Q: The target is the retrovirus-related Pol polyprotein from transposon TNT 1-94 of rosids, or possibly one domain of it, and the binder is a nanobody.

Target sequence: MKYTKKDTIRQRSIIGNYYHWEMTEEKDIKIQINEYHKLLEDLKSKNLFLPNVFILELLIEKLLENWTNYKKHLKHRHKKISLTDLITHIIIEDANRKECAVAKAKSLATKANVV

Starting nanobody: QVQLVETGGGLVQPGGSLRLSCTASGFTVSDYIMTWYRQAPGKQRELVAVILSSDDRANYTDSVRGRFTISRDNTKNMVYLQMNSLKPEDTAVYYCNVLDSESWGQGTQVTVSS

Folding the sequences together gives this model.
Amino acid sequence: MKYTKKDTIRQRSIIGNYYHWEMTEEKDIKIQINEYHKLLEDLKSKNLFLPNVFILELLIEKLLENWTNYKKHLKHRHKKISLTDLITHIIIEDANRKECAVAKAKSLATKANVV
Amino acid sequence: QVQLVETGGGLVQPGGSLRLSCTASGFTVSDYIMTWYRQAPGKQRELVAVILSSDDRANYTDSVRGRFTISRDNTKNMVYLQMNSLKPEDTAVYYCNVLDSESWGQGTQVTVSS
């Protein structure tokens, strides 16, 4: 199979998208996990395979500073985990955080009414 | 634009089986991580199952592992939850969702009772 200039440019773009990808506070974490997963699928579609350990550890390291305690918990696990395990754990943790944020917002609104 | 419609719930005896269906419109299910959640009366909505985009790898919470199977049919743009060996504790409204959406459908009621 011969590679064209168009094929080479597409491969560089896919690698660039993966390399430059960052999480931000402005997007929901679940949306950003799906972005990461789609970047991995794009790499696979061009026969660019990354080791599973690299995929997992990079996603953990990209978690924002407000996830620091959760990152520490993940790094101290002795168990081998899959990408689906990691994604599942992040989704569960995000749901827990959103529940806590709703409770805090209600408490703050109550305090503002008293003052 | 994004719509998710859950069907297939019902009343079933313990040990029974049900297959839930999720019809998606406004997006292609193979492009996204898809999930099933459930909410029992007086409890918070909890994750049940996850299926990754395009490669059919899946995961489950411990309470359903080995009994439930998430799958999809990309030709019909549908996601399924096959529920076997149902227990009274599985009684809940079940919702499918896509990770890029905060929209929820009406859900489908599953009741496991003798």
């Amino acid at each position: 199979m011969k590679y064209t200039k168009k094929d080479t440019i597409r491969q560089r773009s896919i690698i660039g998208n993966y390399y430059h990808w960052e999480m931000t506070e402005e997007k929901d974490i679940k949306i950003q996990i799906n972005e990461y997963h789609k970047l991995l699928e794009d790499l696979k579609s061009k026969n660019l395979f990354l080791p599973n350990v690299f995929i997992l550890e990079l996603l953990i390291e990209k978690l924002l500073e407000n996830w620091t305690n959760y990152k520490k918990h993940l790094k101290h696990r002795h168990k081998k985990i899959s990408l689906t395990d990691l994604i599942t754990h992040i989704i569960i943790e995000d749901a827990n955080r959103k529940e806590c944020a709703v409770a805090k917002a209600k408490s703050l609104a109550t305090k503002a009414n008293v003052v | 634009q994004v719509q998710l419609v859950e069907t297939g719930g019902g009343l079933v005896q313990p040990g029974g089986s049900l297959r839930l269906s999720c019809t998606a419109s406004g997006f292609t299910v193979s492009d996204y991580i898809m999930t099933w959640y459930r909410q029992a009366p007086g409890k918070q909505r909890e994750l049940v199952a996850v299926i990754l985009s395009s490669d059919d790898r899946a995961n489950y919470t411990d309470s359903v592992r080995g009994r439930f199977t998430i799958s999809r049919d990309n030709t019909k743009n549908m996601v399924y939850l096959q529920m076997n060996s149902l227990k009274p504790e599985d009684t809940a409204v079940y919702y499918c969702n896509v990770l890029d959406s905060e929209s929820w459908g009406q859900g489908t009621q599953v009741t496991v009772s003798s």

How does the starting design sit?

A: Every structure and binding outcome here comes from computation, not experiment. Numbering is sequential along each chain, with no antibody scheme.

The nanobody lies against a mostly helical surface. In CDR1, I33 touches target H37 and I87, and its backbone hydrogen-bonds to N34. In CDR2, L52 rests against target H37 and T84, while S53 hydrogen-bonds to H37, S54 to E41, and N59 to D85 and T88. Binder D55 and R57 lie near like charges, target E41 and K44 respectively. In CDR3, L99 meets target K30 and I91, and D100 meets I31. Framework L47 covers target I91 and I92, and Q44 reaches E99.

Q: What does L99S do in CDR3?

A: It scores above the starting design and becomes the parent, the design that later mutations build on. The smaller serine leaves target K30 and I91 for D28 and I31. Binder Y32, T35 and V50 gain contacts with target I31, K30 and T88 respectively, while D100 loses I31. Leucine's shape may have kept its neighbours from settling against the target.

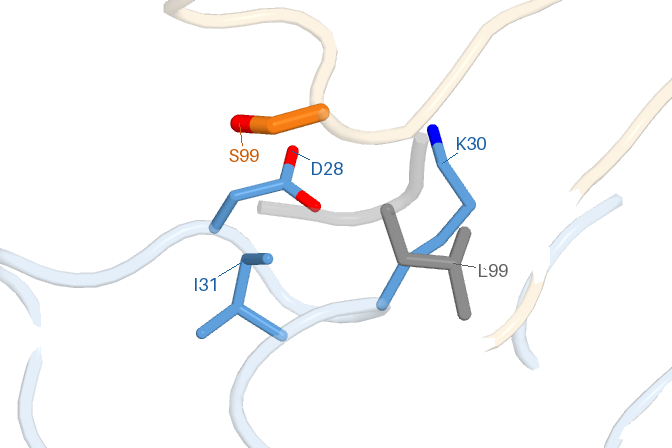
L99S beside target D28, K30 and I31, with the old side chain gray, the new one orange and target residues blue. These views use one predicted model apiece and draw its polar contacts as dashes; the discussion ignores those that don't recur across predictions.

Q: What about Y32N/S99I, in CDR1 and CDR3?

A: Predicted affinity is higher, and this is the new parent. Tyrosine lay against target I31, whereas asparagine hydrogen-bonds to N34 and K38. Isoleucine reaches target K30, N34 and I91. The pose shifts, bringing binder L52 onto target L83 and costing D31 its backbone bond to N34. A polar group among polar partners and a branched hydrocarbon beside I91 both make chemical sense, but the credit cannot be divided.

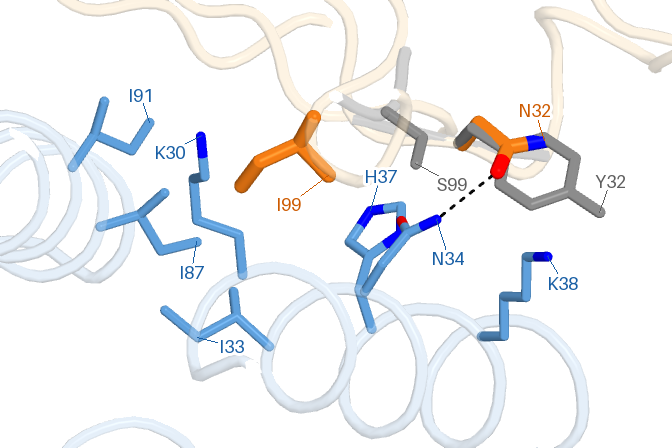
Y32N/S99I with target K30, N34, K38 and I91, the old binder laid onto the new pose.

Q: And D31F in CDR1?

A: It is predicted to be harmless but no help, so the parent stays. Aspartate only grazes target H37 and K38, and phenylalanine does the same. The ring apparently finds nothing to bury itself against.

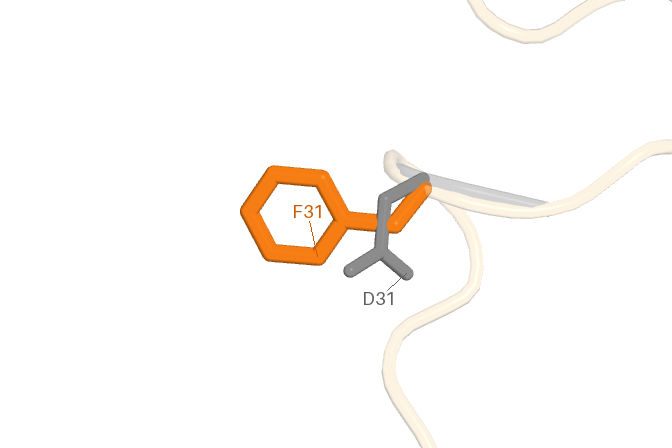
D31F, with no target residue close enough to be drawn.

Q: How does D31Q/I33S fare in the same loop?

A: It scores far below the parent and is dropped. Binder I33 had lain against target H37, with a backbone bond to N34, but this design has no reliable placement. Since position 31 tolerates phenylalanine, losing isoleucine's nonpolar bulk is the likelier cause, though it is not isolated.

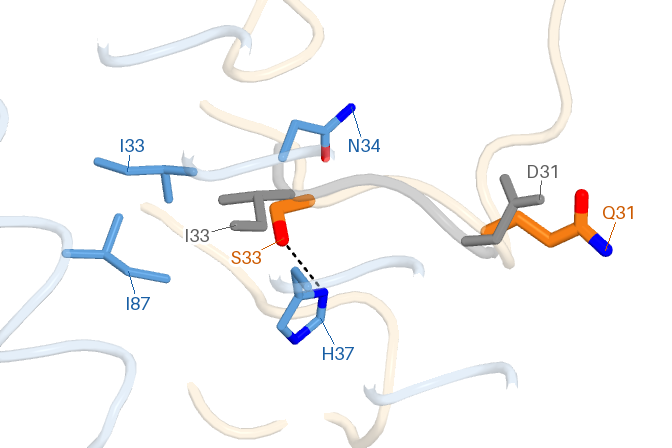
D31Q/I33S with target I33, N34, H37 and I87.

Q: What happens with N32Q/S53L, in CDR1 and CDR2?

A: The design is predicted to bind much more weakly and is set aside. Glutamine keeps the hydrogen bond to target N34 but loses K38. Leucine presses against target H37, K38 and E41, without the bonds serine made to H37 and E41. Binder I33 also loses its backbone bond to N34. Larger side chains may crowd this polar helix face.

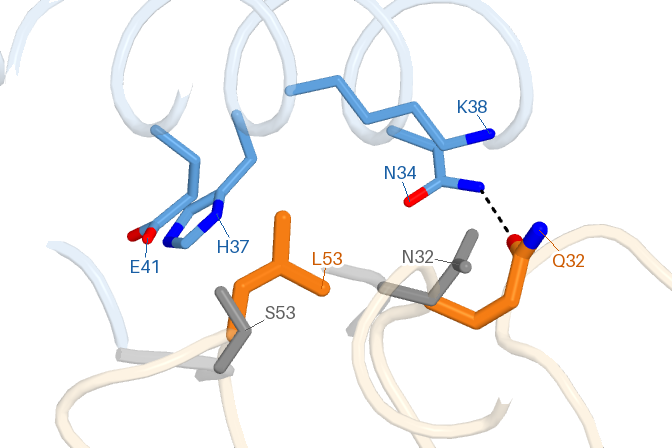
N32Q/S53L with target N34, H37, K38 and E41.

Q: What comes of N32Y/D100G?

A: It is inferior by the score, so the parent stands. The restored tyrosine only brushes target N34, giving up asparagine's bonds to N34 and K38. In CDR3, glycine has no side chain to replace aspartate's contact with target I31 or its bond to N34. Either loss could matter.

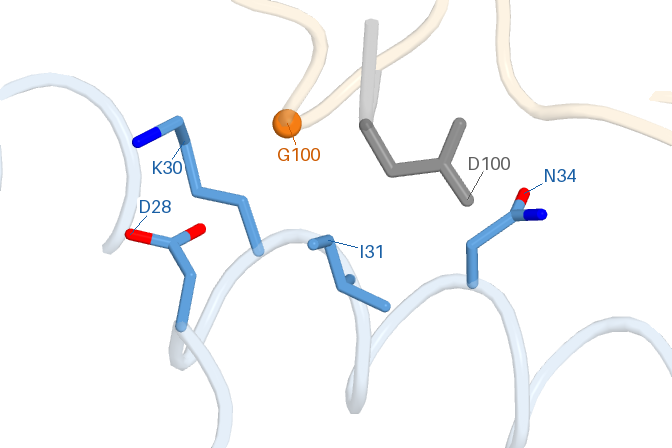
D100G with target D28, K30, I31 and N34.

Q: And A58L/D100L, in CDR2 and CDR3?

A: Predicted affinity is far lower, and neither mutation is kept. Position 58 stays at the fringe of target T84. Leucine at 100 still meets target I31 and N34 but cannot hydrogen-bond. Binder N32, S53 and S54 lose bonds to target K38, H37 and E41 respectively, suggesting that the added bulk disturbs the wider fit.

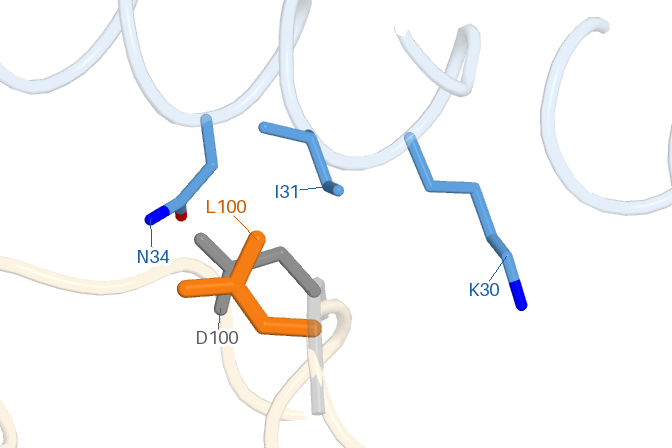
D100L with target K30, I31 and N34.

Q: What does T35V do in CDR1?

A: The score is essentially unchanged, and the parent keeps threonine. The two residues have similar shapes, and both just skim target I91. The hydroxyl seems to matter little here.

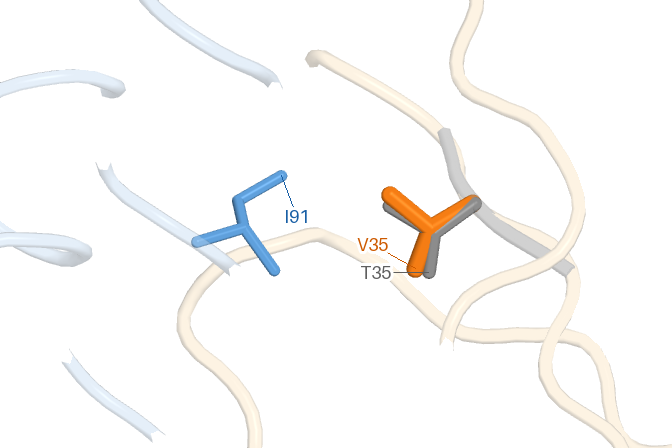
T35V beside target I91.

Q: What about V50A in CDR2?

A: It is predicted to be very harmful and is discarded. Valine lightly touches target T84, I87, T88 and I91, while alanine reaches only the threonines. Binder I33 and L52 gain contact with target I87, but N32 loses its bond to K38, and S53 and S54 lose theirs to E41. Despite its light contacts, valine probably acts as a spacer that keeps the loops aligned.

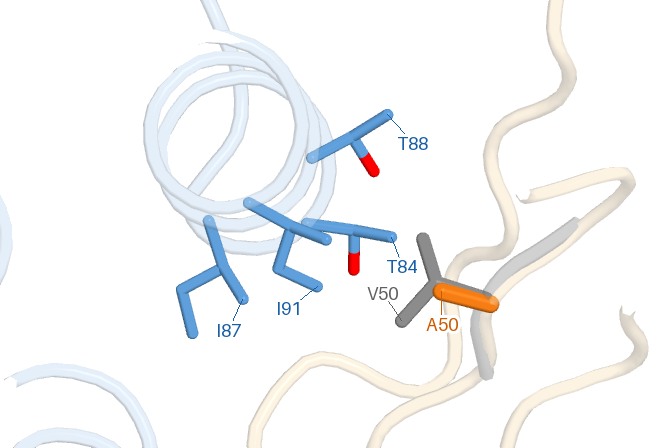
V50A with target T84, I87, T88 and I91.

Q: How does D100S/E102S fare in CDR3?

A: It scores level with the parent, which is retained. Serine at 100 keeps contact with target I31 but loses N34, and binder N32 loses its bond to K38. Position 102 has no lasting contact either way. Those two hydrogen bonds appear dispensable, so their loss alone is a weak explanation for other outcomes.

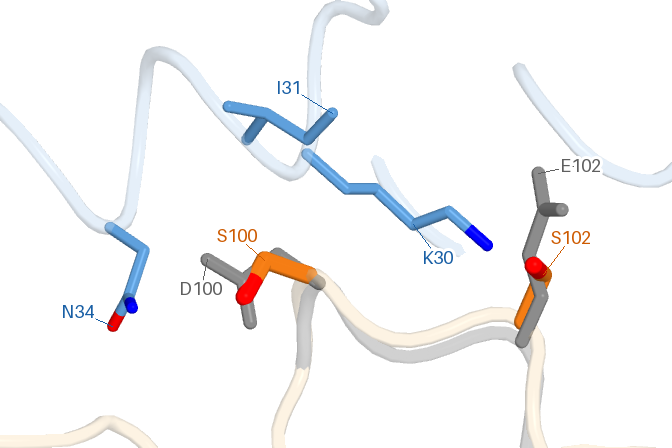
D100S/E102S with target K30, I31 and N34.

Q: What happens with I33V/N59L, in CDR1 and CDR2?

A: This design is far inferior by the score and goes no further. Its position on the target is uncertain, so only the old contacts are informative. Valine shortens the side chain that met target H37, and leucine cannot reproduce asparagine's hydrogen bonds to D85 and T88. Either could be responsible.

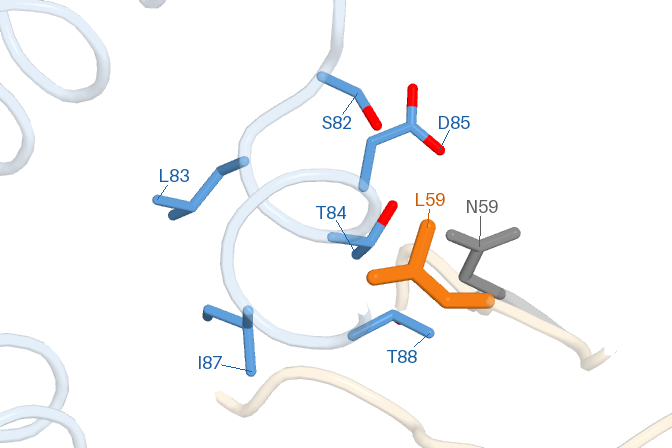
N59L with target T84, D85 and T88, the variant laid onto the earlier design's pose.

Q: And D55R/R57Y/N59L/D100V, across CDR2 and CDR3?

A: Predicted binding is much weaker, and the parent remains. No dependable pose emerges. In the parent, D55 forms a salt bridge with target K44, and arginine would put a like charge there. Tyrosine removes the positive charge at 57, but the design also gives up the groups at 59 and 100 that bond to target D85, T88 and N34. No single mutation can be blamed.

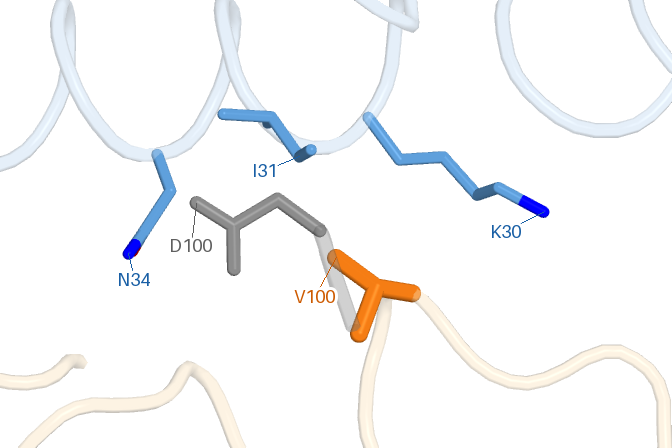
D100V with target K30, I31 and N34.

Q: What comes of V29I/D31E/S53G/D100T, spanning all three loops?

A: It is predicted to bind more tightly, and all four mutations pass into the new parent. Position 29 has no lasting target contact before or after. Binder E31 gains a backbone bond to target H37, though its charge lies near D42. Glycine at 53 keeps the backbone bond to H37 while shedding serine's side-chain bonds. Threonine at 100 lies against target I31 and N34 without aspartate's hydrogen bond.

Elsewhere, binder I33 gains contact with target I33, N59 bonds to the backbone of T84, and E102 forms a salt bridge with K98, while N32 loses its bond to K38. The loops may sit more snugly, but no one mutation earns the credit.

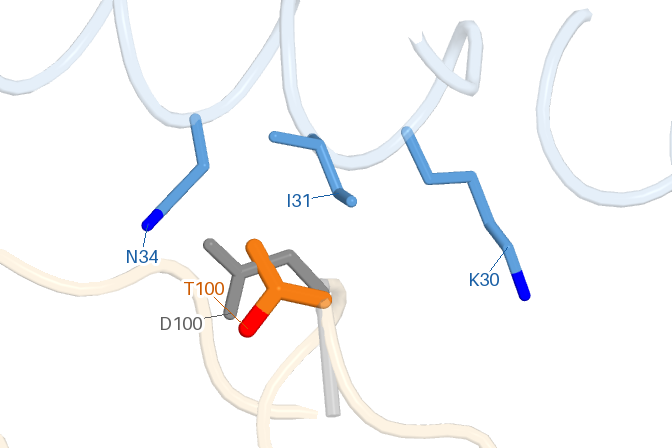
D100T with target K30, I31 and N34.

Q: What does R57L do in CDR2?

A: It is predicted to be harmless, with no gain, and is not adopted. Arginine sat near the like-charged target K44, while leucine only grazes T84. That apparent repulsion seems to cost little.

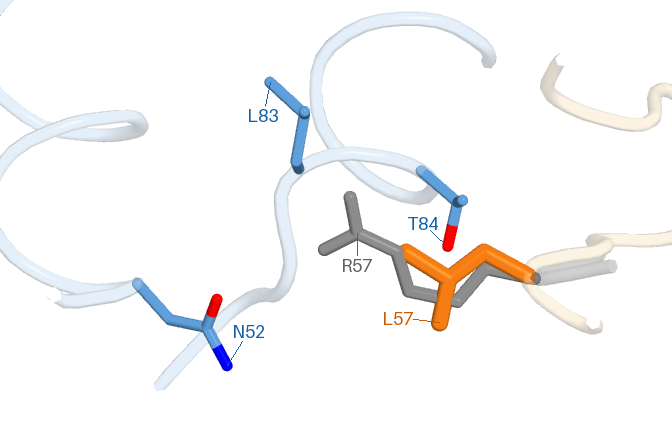
R57L with target N52, L83 and T84.

Q: How about L52I/A58S/N59D/T100L, in CDR2 and CDR3?

A: It scores far below the parent and is rejected. Positions 52, 58 and 100 keep the same target neighbours. Aspartate at 59, however, loses the hydrogen bonds to target T84, D85 and T88 and sets a negative charge beside D85. Binder E31 also loses its backbone bond to H37. The charge clash is a plausible cause, although leucine at 100 appeared in an earlier poor design too.

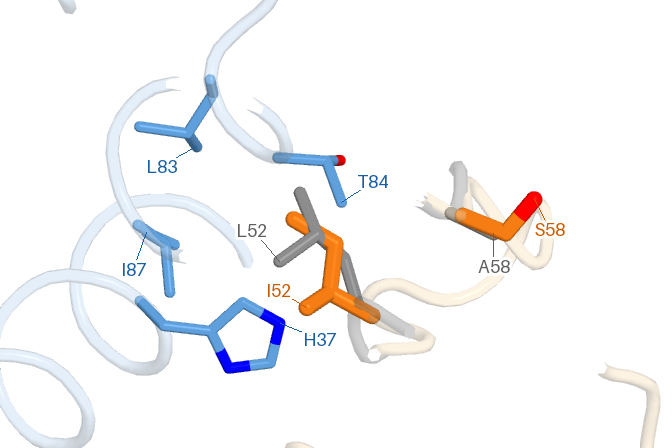
L52I/A58S with target H37, L83, T84 and I87.

Q: And R57L/E102D, in CDR2 and CDR3?

A: Predicted affinity holds about steady, so the parent is unchanged. Leucine again just brushes target T84. Glutamate at 102 formed salt bridges with target K30 and K98 while lying near the acidic D28. The shorter aspartate keeps only K30, so the bridge to K98 looks optional.

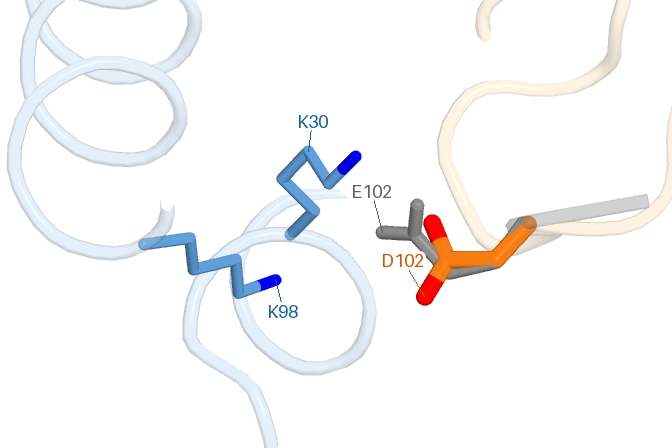
E102D with target K30 and K98.

Q: What happens with E31L/I99T, in CDR1 and CDR3?

A: The pair is predicted to be harmful and is not kept. Leucine touches target E41 but lacks the backbone bond to H37. Threonine keeps target K30 and hydrogen-bonds to N34, yet loses I91. Binder Q44, N59 and E102 each lose a contact too. Giving up the nonpolar contact with I91 may contribute, though the effects cannot be separated.

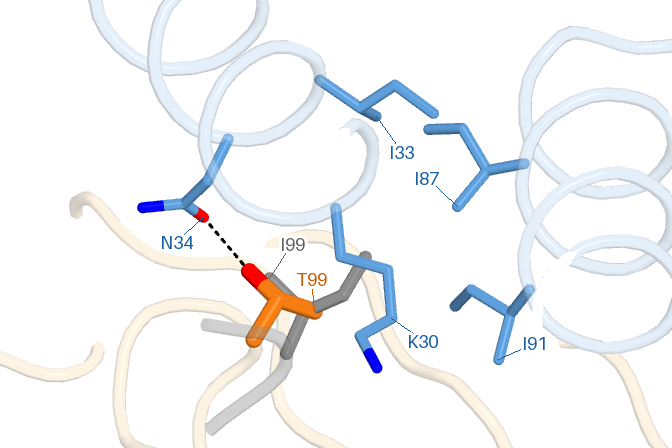
I99T with target K30, I33, N34, I87 and I91.

Q: What about N59I/I99G, in CDR2 and CDR3?

A: It is far inferior by the score, and the parent stays. The binder cannot be placed with confidence. Isoleucine lacks the amide that bonded to target T84, D85 and T88, while glycine removes the side chain that met K30, N34 and I91. Two separate footholds probably go at once.

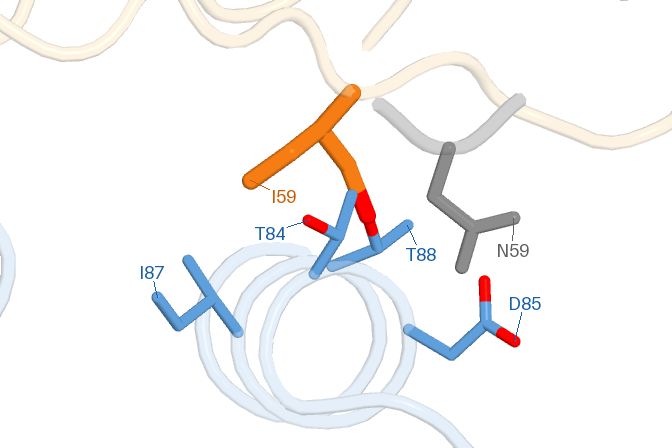
N59I with target T84, D85, I87 and T88.

Q: How does L52I/S54F/D55I/I99L fare, in the same two loops?

A: It is predicted to bind far more weakly and is dropped. Phenylalanine, replacing a serine bonded to target E41 and K44, spreads across H37, L40, E41, K44 and I55 and makes backbone bonds. But isoleucine at 55 trades the K44 salt bridge for contact with target L83 and T84, and position 52 leaves H37 and L83 for I87. Leucine at 99 exchanges target N34 for I33. The added nonpolar contact evidently does not make up for the other changes.

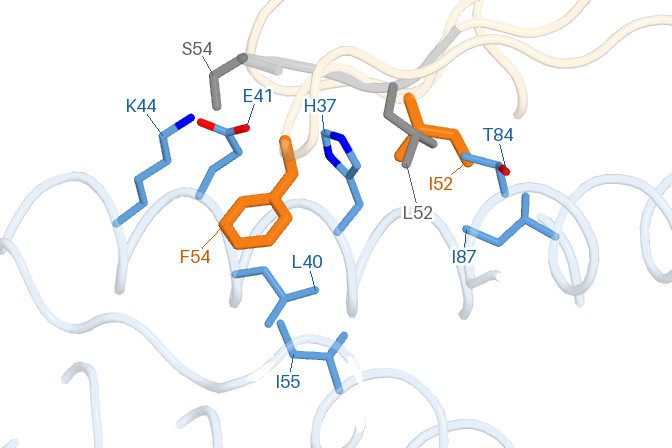
L52I/S54F with target H37, L40, E41, K44, I55, T84 and I87, the old binder laid onto the new pose.

Q: Which design is best overall?

A: The one that gained V29I/D31E/S53G/D100T. Relative to the start it carries V29I/D31E/Y32N/S53G/L99I/D100T, scores far higher and has a confidently predicted interface.

Final sequence: QVQLVETGGGLVQPGGSLRLSCTASGFTISENIMTWYRQAPGKQRELVAVILGSDDRANYTDSVRGRFTISRDNTKNMVYLQMNSLKPEDTAVYYCNVITSESWGQGTQVTVSS

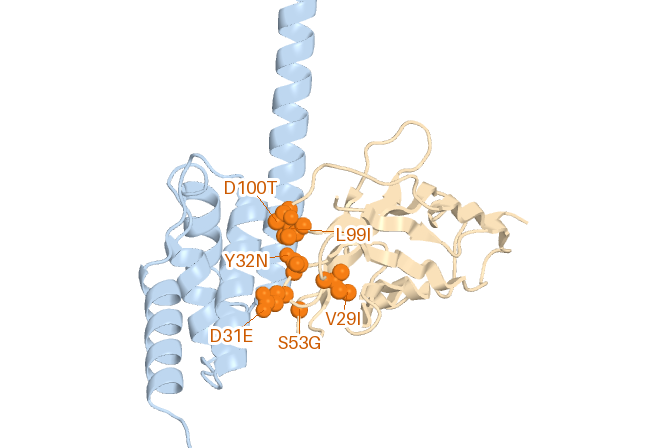
The final complex, with the target pale blue, the binder pale orange and side chains that differ from the start as orange spheres.

Q: What does this target want from a binder?

A: The predictions favor well-fitted nonpolar side chains flanked by compact polar ones. The nonpolar set is binder I33 against target I33 and H37, L52 against H37, L83 and T84, L47 over I91 and I92, and I99 against K30, N34 and I91. Valine at 50 supports them, and shrinking it is the clearest harm from a single mutation. Shape seems to count at 99, where serine scores above leucine and the best design has isoleucine.

The favored polar set is binder N32 at target N34, S54 and D55 at E41 and K44, and N59 at T84, D85 and T88. Every design replacing N59 scores far lower, though always alongside other mutations. Glycine or serine suits 53, where the backbone bonds to target H37, and a small polar residue such as threonine suits 100. Positions 31, 35, 57 and 102 tolerate at least some change.

The predictions argue against shrinking 33 or 50, putting leucine at 53 or 100, placing an acid beside target D85, and trading the polar contacts of CDR2 for hydrophobic bulk.